# Redesigning a minibinder for a Moraceae pentatricopeptide repeat-containing protein

Target sequence: MMKSLVRRLQTLSSSSSSSSRRRSLTADEVAQINLLLPRLCLSSDRRHLATATKLATAALLTNPPPNSLSLSPLLLSLASLPSSDTSLPMSLLTRLRHSHSPHLLPSATALAASYFRAAHPKLAFKLFNWVVRPGSNVVVDRRLCAVLVGGFCRNGMVLESLKVLRAFVSSNDGAPRGGGELGRLVCRGLLREARVWEAAELSQALDGRDEVSQVLDRIIENWTE

Starting binder sequence: SKERRRRIAERLQRLMEKLLELMKQLEEAGEKYQKAKREGSSPSYIQYLMDKVMEILEKKSQVRKQIYAALDEAEELAEEEAAQ

Predicted complex (target, then binder):
Amino acid sequence: MMKSLVRRLQTLSSSSSSSSRRRSLTADEVAQINLLLPRLCLSSDRRHLATATKLATAALLTNPPPNSLSLSPLLLSLASLPSSDTSLPMSLLTRLRHSHSPHLLPSATALAASYFRAAHPKLAFKLFNWVVRPGSNVVVDRRLCAVLVGGFCRNGMVLESLKVLRAFVSSNDGAPRGGGELGRLVCRGLLREARVWEAAELSQALDGRDEVSQVLDRIIENWTE
Amino acid sequence: SKERRRRIAERLQRLMEKLLELMKQLEEAGEKYQKAKREGSSPSYIQYLMDKVMEILEKKSQVRKQIYAALDEAEELAEEEAAQ
């Protein structure tokens, strides 16, 4: 049974063809994968991480995809690789994007959180830019925005947090009203950089009927280091 | 009706005066904070000033919300008077 499951998933991971190969996983099969993936990550061997990535990708591409697959150990292990080595997590995300998988944003969010834990905040910004690139149908949701804004503010990367908030505002048909928690995090970050007037402008826009996007565009455009 | 309009106008005047005072306080506290950061003042003093600026911004936000509520009330009253 385990050998049959692994063989089926390896076939799926090596194929670029047909959605007819994306049959759903049983609860037992998901449980077996959830036992196997952390074990592959414990070895710290890049070849085992590549295998784990292929298995996770194949599992996420089944139809319907499982909603109980535990990816956090894998994504943290991948984020802990040297900062020049991003091919494995990006191959997973690229396959999810191509298939229009509902797991794309949750996986990107978990990877972003893992990059902050692994002290690679610049990789989290590259991931953000990959998500929102021109021509993308993917919309930044609140969860991804919160992880990115929080992580960038903790790392003193306030300009990056402004850009994330700006993308969120564009994607959600207007500004958060009533001083949203994300906006307050960015204001606090601006103050840590002694940018009092920018924080005051953003605070006013978040409270009022003004276009938050226009205020963010002005702060970003006039940003000096 | 006329008395209600007067009370709304008086409240708006008081709120606008409070907002202007808070703007002055923000300018003063903000300048002190930026100076302390430039001069490398003690971490506890810098934190105190940052907290003070945050407090002023929160008070300004509360006053702005009250102004919007009063303006909404004034608009509602004008609509009621026009319907009579």
């Amino acid at each position: 049974m385990m050998k049959s499951l692994v063989r089926r998933l390896q076939t799926l991971s090596s194929s670029s063809s047909s959605s007819s190969r994306r049959r759903s996983l049983t609860a037992d099969e998901v449980a077996q994968i959830n036992l196997l993936l952390p074990r592959l990550c414990l070895s710290s061997d890049r070849r085992h991480l590549a295998t784990a990535t292929k298995l996770a990708t194949a599992a996420l591409l089944t139809n319907p995809p499982p909603n109980s697959l535990s990816l956090s150990p894998l994504l943290l292990s991948l984020a802990s690789l040297p900062s020049s080595d991003t091919s494995l997590p990006m191959s997973l995300l690229t396959r999810l994007r191509h298939s229009h998988s509902p797991h794309l944003l949750p996986s990107a969010t978990a990877l972003a959180a893992s990059y902050f834990r692994a002290a690679h905040p610049k990789l989290a910004f590259k991931l953000f830019n990959w998500v929102v690139r021109p021509g993308s149908n993917v919309v930044v949701d609140r969860r991804l925005c919160a992880v990115l804004v929080g992580g960038f503010c903790r790392n003193g990367m306030v300009l990056e947090s402004l850009k994330v908030l700006r993308a969120f505002v564009s994607s959600n048909d207007g500004a958060p009203r009533g001083g949203g928690e994300l906006g307050r995090l960015v204001c606090r970050g601006l103050l840590r950089e002694a940018r009092v007037w920018e924080a005051a402008e953003l605070s006013q826009a978040l409270d009022g009927r003004d276009e938050v996007s226009q205020v963010l565009d002005r702060i970003i455009e006039n940003w000096t280091e | 009706s006329k008395e209600r309009r007067r009370r709304i106008a008086e409240r708006l005047q008081r709120l606008m005066e409070k907002l202007l005072e808070l703007m002055k306080q923000l300018e003063e506290a903000g300048e002190k904070y930026q100076k302390a950061k430039r001069e490398g003042s003690s971490p506890s003093y810098i934190q105190y000033l940052m907290d003070k600026v945050m407090e002023i911004l929160e008070k300004k936000s509360q006053v702005r919300k009250q102004i919007y509520a009063a303006l909404d009330e004034a608009e509602e009253l004008a609509e009621e008077e026009a319907a009579q």

All structures and outcomes here were predicted by computer, and none has been tested experimentally.

## Round 1: leucine 26 to isoleucine, tyrosine 68 to phenylalanine, aspartate 72 to glutamate

The starting design served as the template. On its first helix, Leu26 rested against the target's Trp197. On its second, Tyr68 lay over the target's Gly208 and Asp72 formed a salt bridge with Arg209.

Together, these changes were expected to hurt badly. The variant could not be placed reliably on the target. Each swap was chemically mild, so shape may have mattered, but no single change could be blamed.

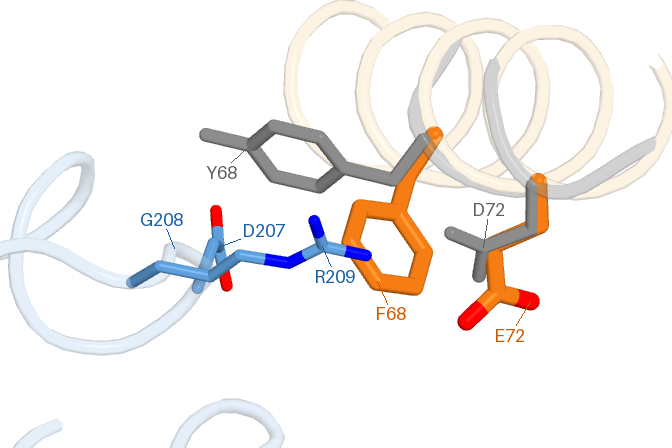
Tyrosine 68 to phenylalanine and aspartate 72 to glutamate, overlaid on the earlier pose near Asp207, Gly208 and Arg209, with old side chains gray, new ones orange and target residues blue. Each close-up shows one of several predicted models, with close polar atoms joined by dashes; the discussion ignores those that don't recur across predictions.

## Round 2: methionine 54 to aspartate, lysine 60 to methionine, alanine 74 to leucine

All three sat on the binder's second helix. Met54 leaned on the target's Leu191, while Lys60 and Ala74 made no lasting contact.

This set was expected to help, and it became the template. Asp54 still met Leu191, and Met60 and Leu74 stayed off the interface. The binder's Arg64 gained a hydrogen bond to Ser203 and closer contact with Asp207. Methionine and leucine suit helices and may have steadied this one, though no change was tested alone.

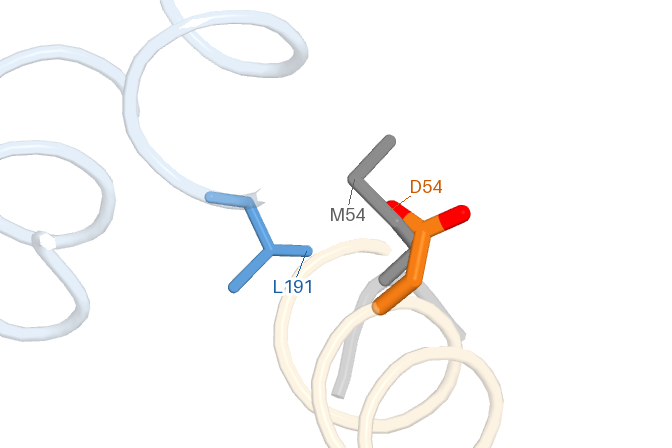
Methionine 54 to aspartate, beside the target's Leu191.

## Round 3: leucine 26 to threonine

This change replaced the binder leucine that nestled against the target's Trp197.

It was expected to hurt severely, and no dependable binding position emerged. Threonine is shorter, more polar and branched near the backbone, so it probably covered the tryptophan ring poorly. Isoleucine, tried in round 1, shares that branching.

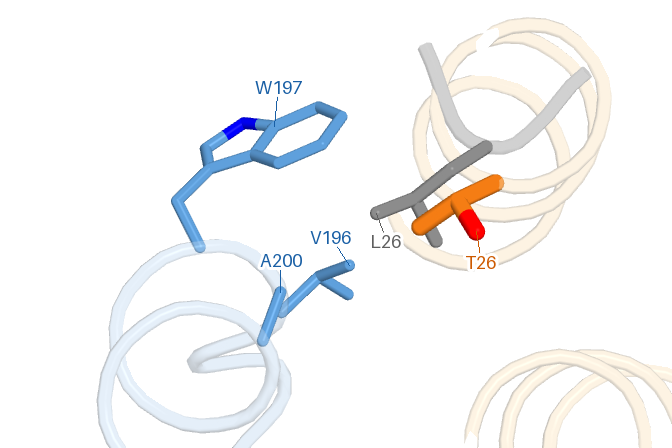
Leucine 26 to threonine, near the target's Val196, Trp197 and Ala200.

## Round 4: arginine 64 to alanine

The binder's Arg64 hydrogen-bonded to the target's Ser203, lay along Gln204 and formed a salt bridge with Asp207.

Alanine was expected to hurt a great deal. How the variant would dock was uncertain, probably because a methyl group offers nothing to this polar patch.

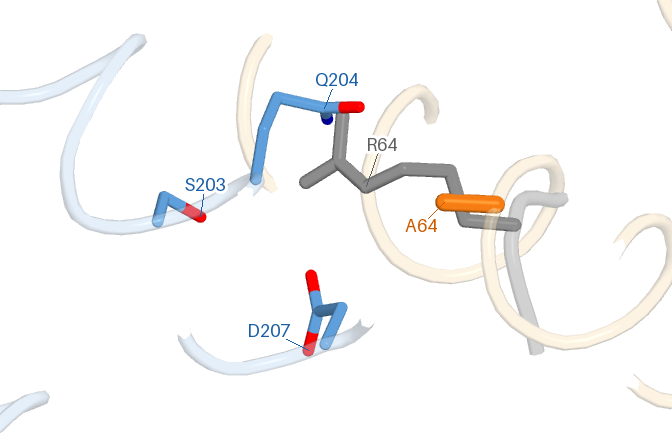
Arginine 64 to alanine, facing the target's Ser203, Gln204 and Asp207.

## Round 5: glutamate 27 to aspartate, lysine 37 to phenylalanine, arginine 64 to glutamine

The binder's Glu27 lay against the target's Trp197. Lys37 hydrogen-bonded to the backbone of Arg192 and touched Ala194, while Arg64 engaged Ser203, Gln204 and Asp207.

The combination was expected to hurt. Asp27 only grazed Trp197, and Phe37 met Glu193 and Ala194 without a hydrogen bond. Gln64 bonded to the Gln204 backbone and touched Asp207, but could not form a salt bridge. The lost polar interactions may have outweighed the new contacts.

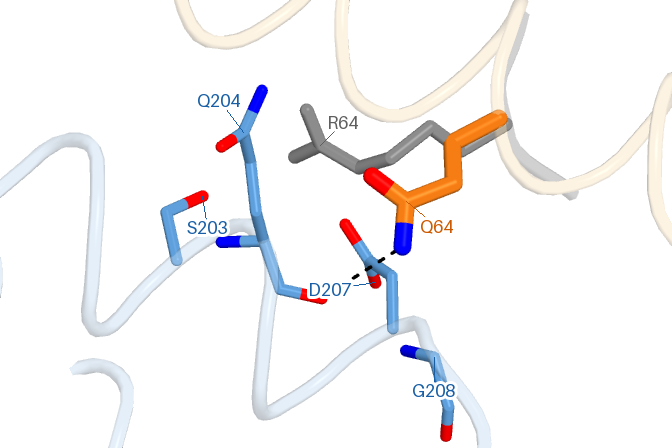
Arginine 64 to glutamine, with the target's Ser203, Gln204, Asp207 and Gly208.

## Round 6: glutamine 34 to glutamate

Gln34, on the binder's first helix, hydrogen-bonded to the backbone of Ala194 in a target loop and rested on Val196.

Despite its similar shape, glutamate was expected to hurt greatly. It kept the Val196 contact but lost the hydrogen bond, and the binder's Leu26 came away from Trp197. Glutamine can donate a hydrogen bond to a backbone carbonyl and charged glutamate cannot, which likely explains the loss.

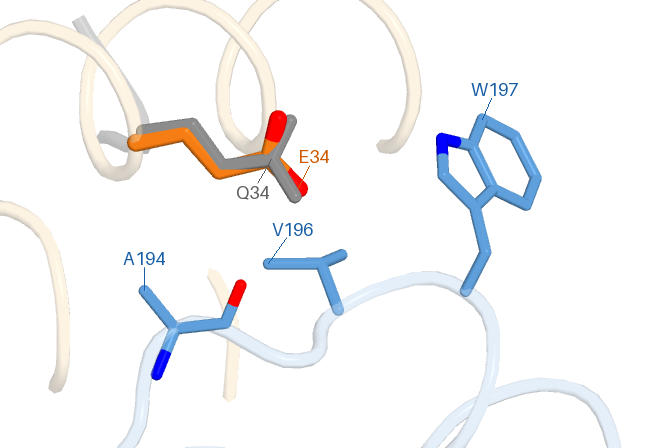
Glutamine 34 to glutamate, near the target's Ala194, Val196 and Trp197.

## Round 7: arginine 64 to lysine

Here one positive side chain replaced another at the binder position facing the target's Ser203, Gln204 and Asp207.

The swap was expected to hurt badly, and it left the binder's placement in doubt. Charge alone was evidently insufficient. Lysine's compact tip may not span the polar groups that arginine's broad, flat head reached.

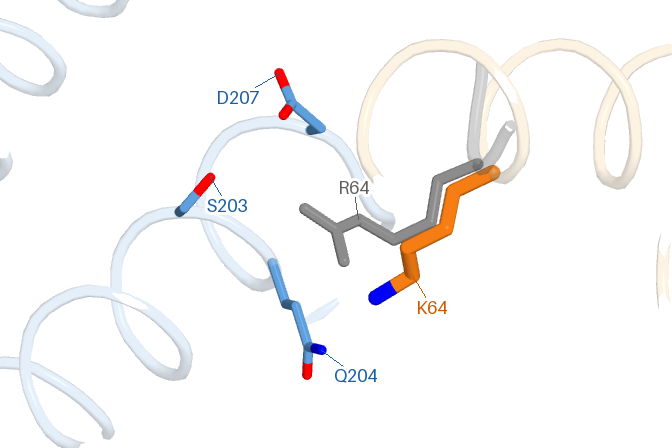
Arginine 64 to lysine, opposite the target's Ser203, Gln204 and Asp207.

## Round 8: glutamate 27 to methionine, glutamate 31 to arginine, arginine 64 to serine

The binder's Glu27 contacted the target's Trp197, which Glu31 only brushed. Arg64 held the patch around Asp207.

These changes were expected to hurt heavily, and they yielded no credible complex. Serine may have been too small for position 64, like alanine, but the other changes could also have contributed.

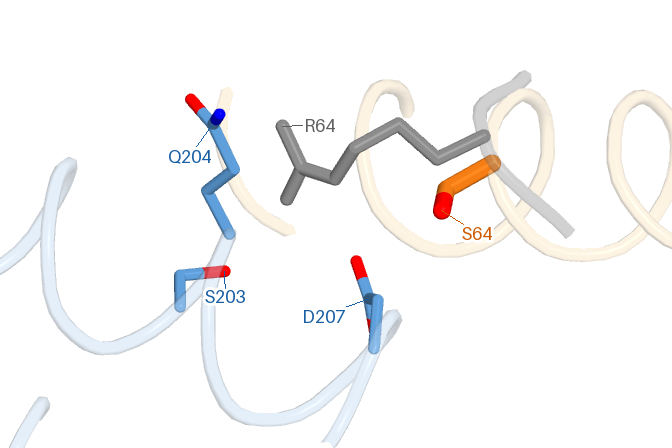
Arginine 64 to serine, overlaid on the earlier pose beside the target's Ser203, Gln204 and Asp207.

## Round 9: valine 53 to lysine, leucine 57 to serine

One turn apart on the binder's second helix, Val53 sat against the target's Leu191 and Leu57 against Ala200.

The pair was expected to hurt severely. No reliable arrangement was found. Burying a charge or a small hydroxyl against nonpolar side chains is usually costly, and either could have disrupted this patch.

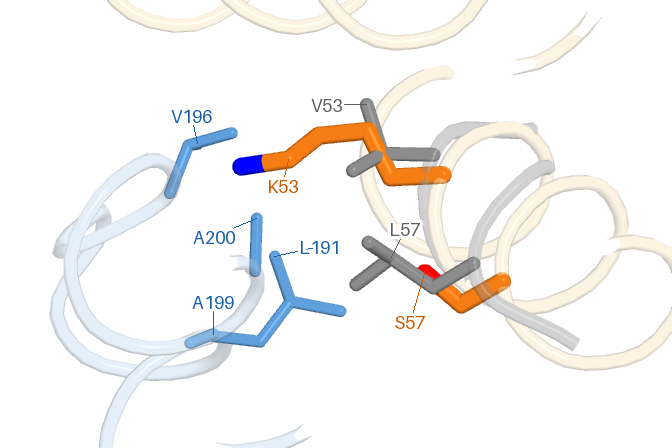
Valine 53 to lysine and leucine 57 to serine, overlaid on the earlier pose near the target's Leu191, Val196, Ala199 and Ala200.

## Round 10: glutamate 27 to arginine, glutamine 34 to glutamate, aspartate 54 to threonine

In the template, Glu27 touched the target's Trp197, Gln34 met Ala194 and Val196, and Asp54 lay against Leu191.

This variant was expected to hurt. Arg27 made no lasting contact, Glu34 lacked the backbone hydrogen bond, and Thr54 only skimmed Leu191. The binder's Tyr33 and Val53 also loosened from Leu191, although Leu57 reached it. Glu34 was a likely contributor, but the contacts did not explain why the setback was smaller than in round 6.

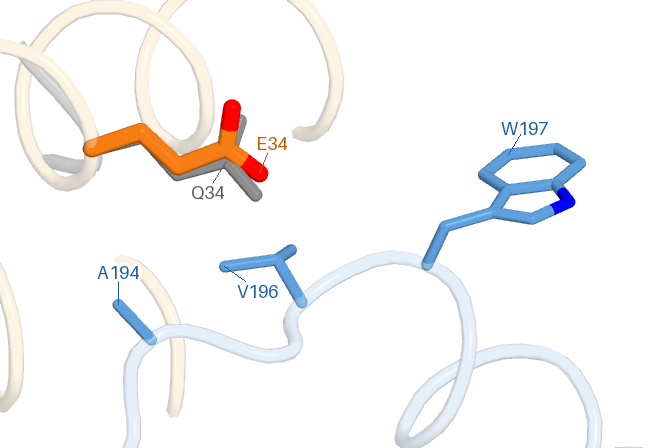
Glutamine 34 to glutamate, shown with the target's Ala194, Val196 and Trp197.

## Round 11: glycine 30 to tryptophan, glutamine 34 to phenylalanine, arginine 64 to lysine

The binder's Gly30 sat just within reach of the target's Val196. Gln34 bonded to Ala194, and Arg64 paired with Asp207.

The trio was expected to hurt greatly, with no trustworthy docking. Lys64 had done comparable damage alone, so the effect of the aromatic rings remained unknown, although crowding was plausible.

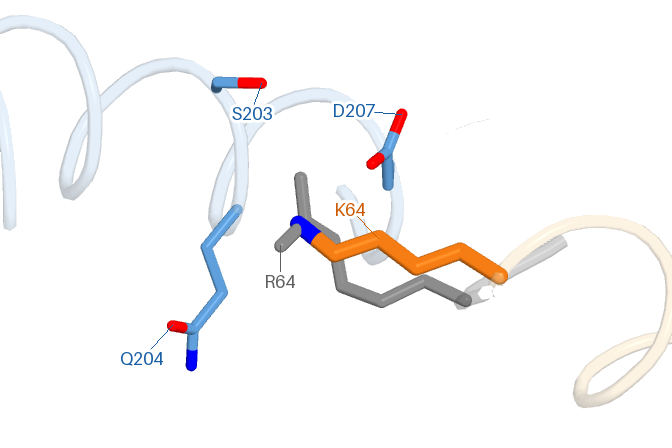
Arginine 64 to lysine, overlaid on the earlier pose by the target's Ser203, Gln204 and Asp207.

## Round 12: glutamine 13 to glutamate, glutamate 31 to lysine, glutamine 34 to lysine

Along the binder's first helix, Gln13 was clear of the target, Glu31 brushed Trp197, and Gln34 met Ala194 and Val196.

The changes were expected to make little difference, and the template stayed. Glu13 and Lys31 made no lasting contact, and the binder's Arg64 sat less snugly against Asp207. Lys34 gave up Val196 but kept the hydrogen bond to the Ala194 backbone, suggesting that a long donor is what this position needs.

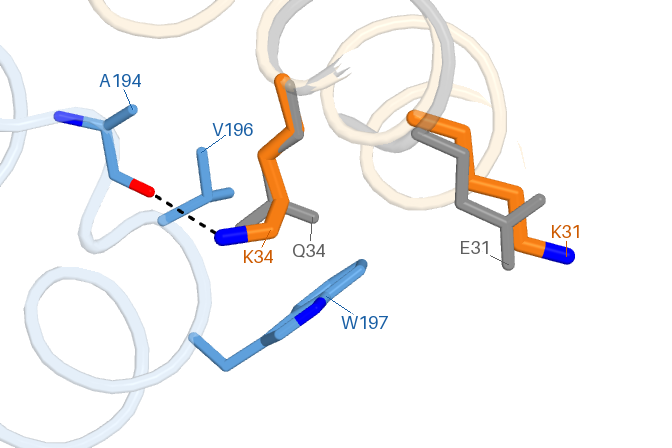
Glutamine 34 to lysine and glutamate 31 to lysine, near the target's Ala194, Val196 and Trp197.

## Round 13: glutamate 31 to serine, glutamine 34 to asparagine, lysine 65 to arginine

The binder's Glu31 and Lys65 made glancing contact with the target's Trp197 and Asp207, respectively. Gln34 supplied the hydrogen bond to Ala194.

This set was expected to hurt badly. Ser31 still brushed Trp197 and Arg65 gained a salt bridge with Asp207, but Asn34 only skimmed the target. Asparagine is one carbon shorter than glutamine and probably could not reach far enough to bond.

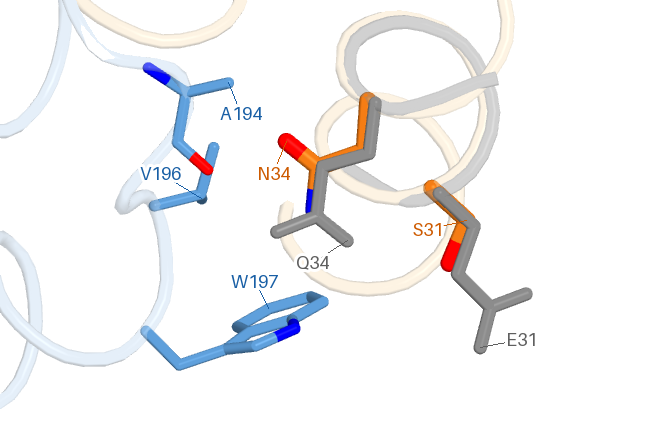
Glutamine 34 to asparagine and glutamate 31 to serine, beside the target's Ala194, Val196 and Trp197.

## Round 14: glutamate 27 to arginine, glutamate 58 to methionine

Glu27, on the binder's first helix, lay against the target's Trp197. Glu58, on the second, had no regular partner.

The pair was expected to help and was carried forward as the template. Arg27 only grazed Trp197 and Met58 made no lasting contact, while the binder's Leu57 now reached Leu191. The helices may have settled more favorably, but the changed residues' own contacts did not explain the gain.

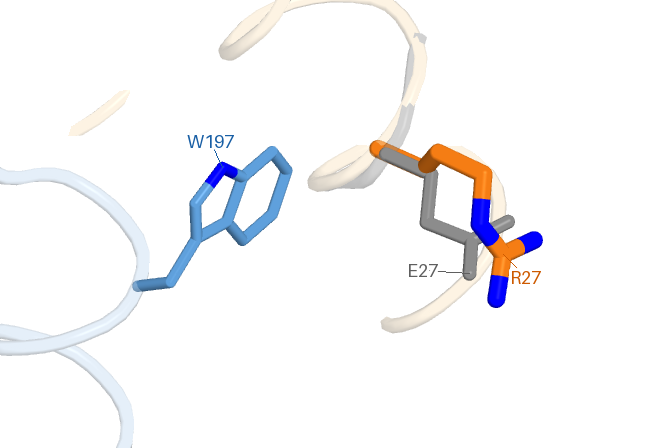
Glutamate 27 to arginine, next to the target's Trp197.

## Round 15: arginine 27 to glutamine, aspartate 54 to glutamate, arginine 64 to threonine

In this template, Arg27 grazed the target's Trp197, and Asp54 touched Leu191 and formed a salt bridge with Arg188. Arg64 engaged Ser203, Gln204 and Asp207.

The result was expected to be about even, so the template was kept. Gln27 settled against Trp197, while Glu54 kept Leu191 but lost the salt bridge. Thr64 hydrogen-bonded to Gln204 and touched Asp207. Elsewhere, the binder's Leu26, Lys65 and Tyr68 gained contacts while Lys37 and Leu57 lost some. Gains apparently offset losses, making arginine replaceable in this setting.

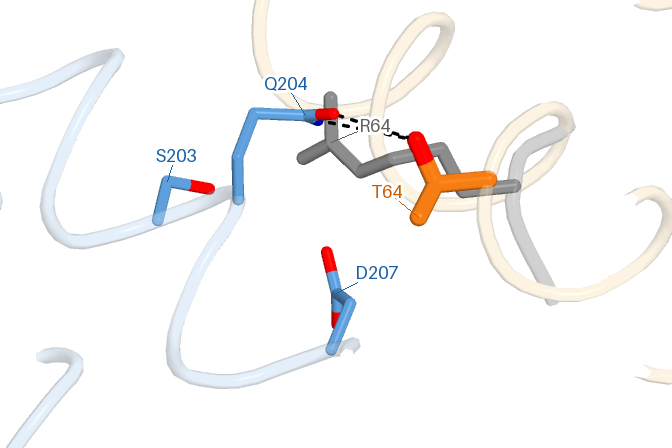
Arginine 64 to threonine, with the target's Ser203, Gln204 and Asp207.

## Round 16: glycine 30 to arginine, tyrosine 33 to phenylalanine, lysine 65 to arginine

The binder's Tyr33 hydrogen-bonded to the backbone of the target's Leu191 and lay against Leu191, Ala194 and Val196. Gly30 lightly touched Val196 and Trp197, as Lys65 did Asp207.

Together they were expected to hurt severely, and the binder had no well-defined position. Phenylalanine lacks tyrosine's bonding hydroxyl, and arginine may not fit in glycine's space, but these possibilities were not separated.

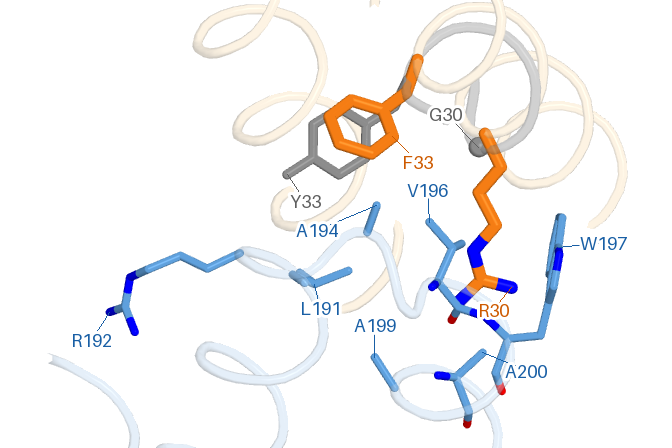
Tyrosine 33 to phenylalanine and glycine 30 to arginine, overlaid on the earlier pose near the target's Leu191, Ala194, Val196 and Trp197.

## Round 17: methionine 50 to phenylalanine

Met50, on the binder's second helix, rested on the target's Leu191 and Arg192.

Phenylalanine was expected to help, and the variant became the template. Phe50 kept the same partners. Its flat, rigid ring probably covered the leucine and the arginine's hydrocarbon stem better than flexible methionine did.

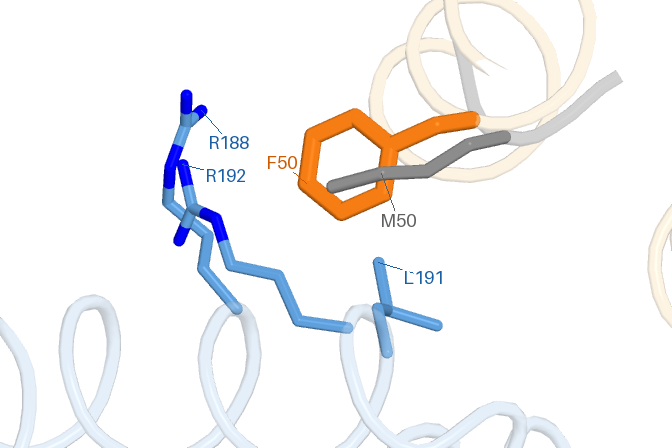
Methionine 50 to phenylalanine, near the target's Arg188, Leu191 and Arg192.

## Round 18: methionine 58 to aspartate, serine 61 to threonine, lysine 65 to asparagine

The binder's Met58 now leaned on the target's Arg184. Ser61 hydrogen-bonded to Asp207, and Lys65 brushed Gly178 and Asp207.

These changes were expected to have little net effect and were not kept. Asp58 and Asn65 lost contact with the target. Thr61 bonded to both Ser203 and Asp207, while the binder's Arg64 lost its Ser203 bond and moved closer against Asp207. The interactions seemed mostly to have been redistributed.

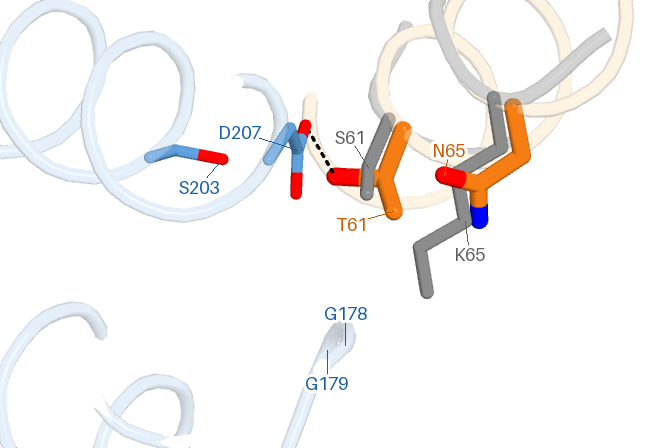
Serine 61 to threonine and lysine 65 to asparagine, near the target's Gly178, Gly179, Ser203 and Asp207.

## The best design and what the target wants

The round 17 design was the best overall, with a confidently modelled interface and a large predicted improvement over the start. It carried Arg27, Phe50, Asp54, Met58, Met60 and Leu74.

Final binder sequence: SKERRRRIAERLQRLMEKLLELMKQLREAGEKYQKAKREGSSPSYIQYLFDKVDEILMKMSQVRKQIYAALDELEELAEEEAAQ

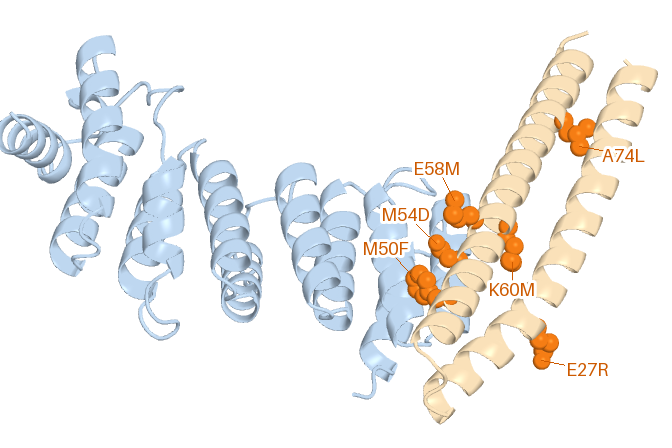
The final complex, with the target pale blue, the binder pale orange and side chains that differ from the start as orange spheres.

The predictions favor a binder that covers the target's nonpolar patch: Leu26 against Val196 and Trp197, and Tyr33, Phe50, Val53 and Leu57 around Leu191. Around that patch, they favor hydrogen bonds to the target's backbone from Tyr33, Lys37 and a long donor at position 34, either glutamine or possibly lysine.

On the binder's second helix, they favor Asp54, which ended up paired with the target's Arg184 and Arg188, and a hydroxyl at position 61 for Asp207. Arginine is the best-supported choice at position 64, facing Ser203, Gln204 and Asp207, although threonine was tolerated alongside other changes.

The clearest things to avoid are threonine at binder position 26, glutamate at 34, and alanine or lysine at 64. Less certainly, because they came with other changes, the predictions also disfavor asparagine at 34, bulky residues at 30, and polar residues at 53 and 57.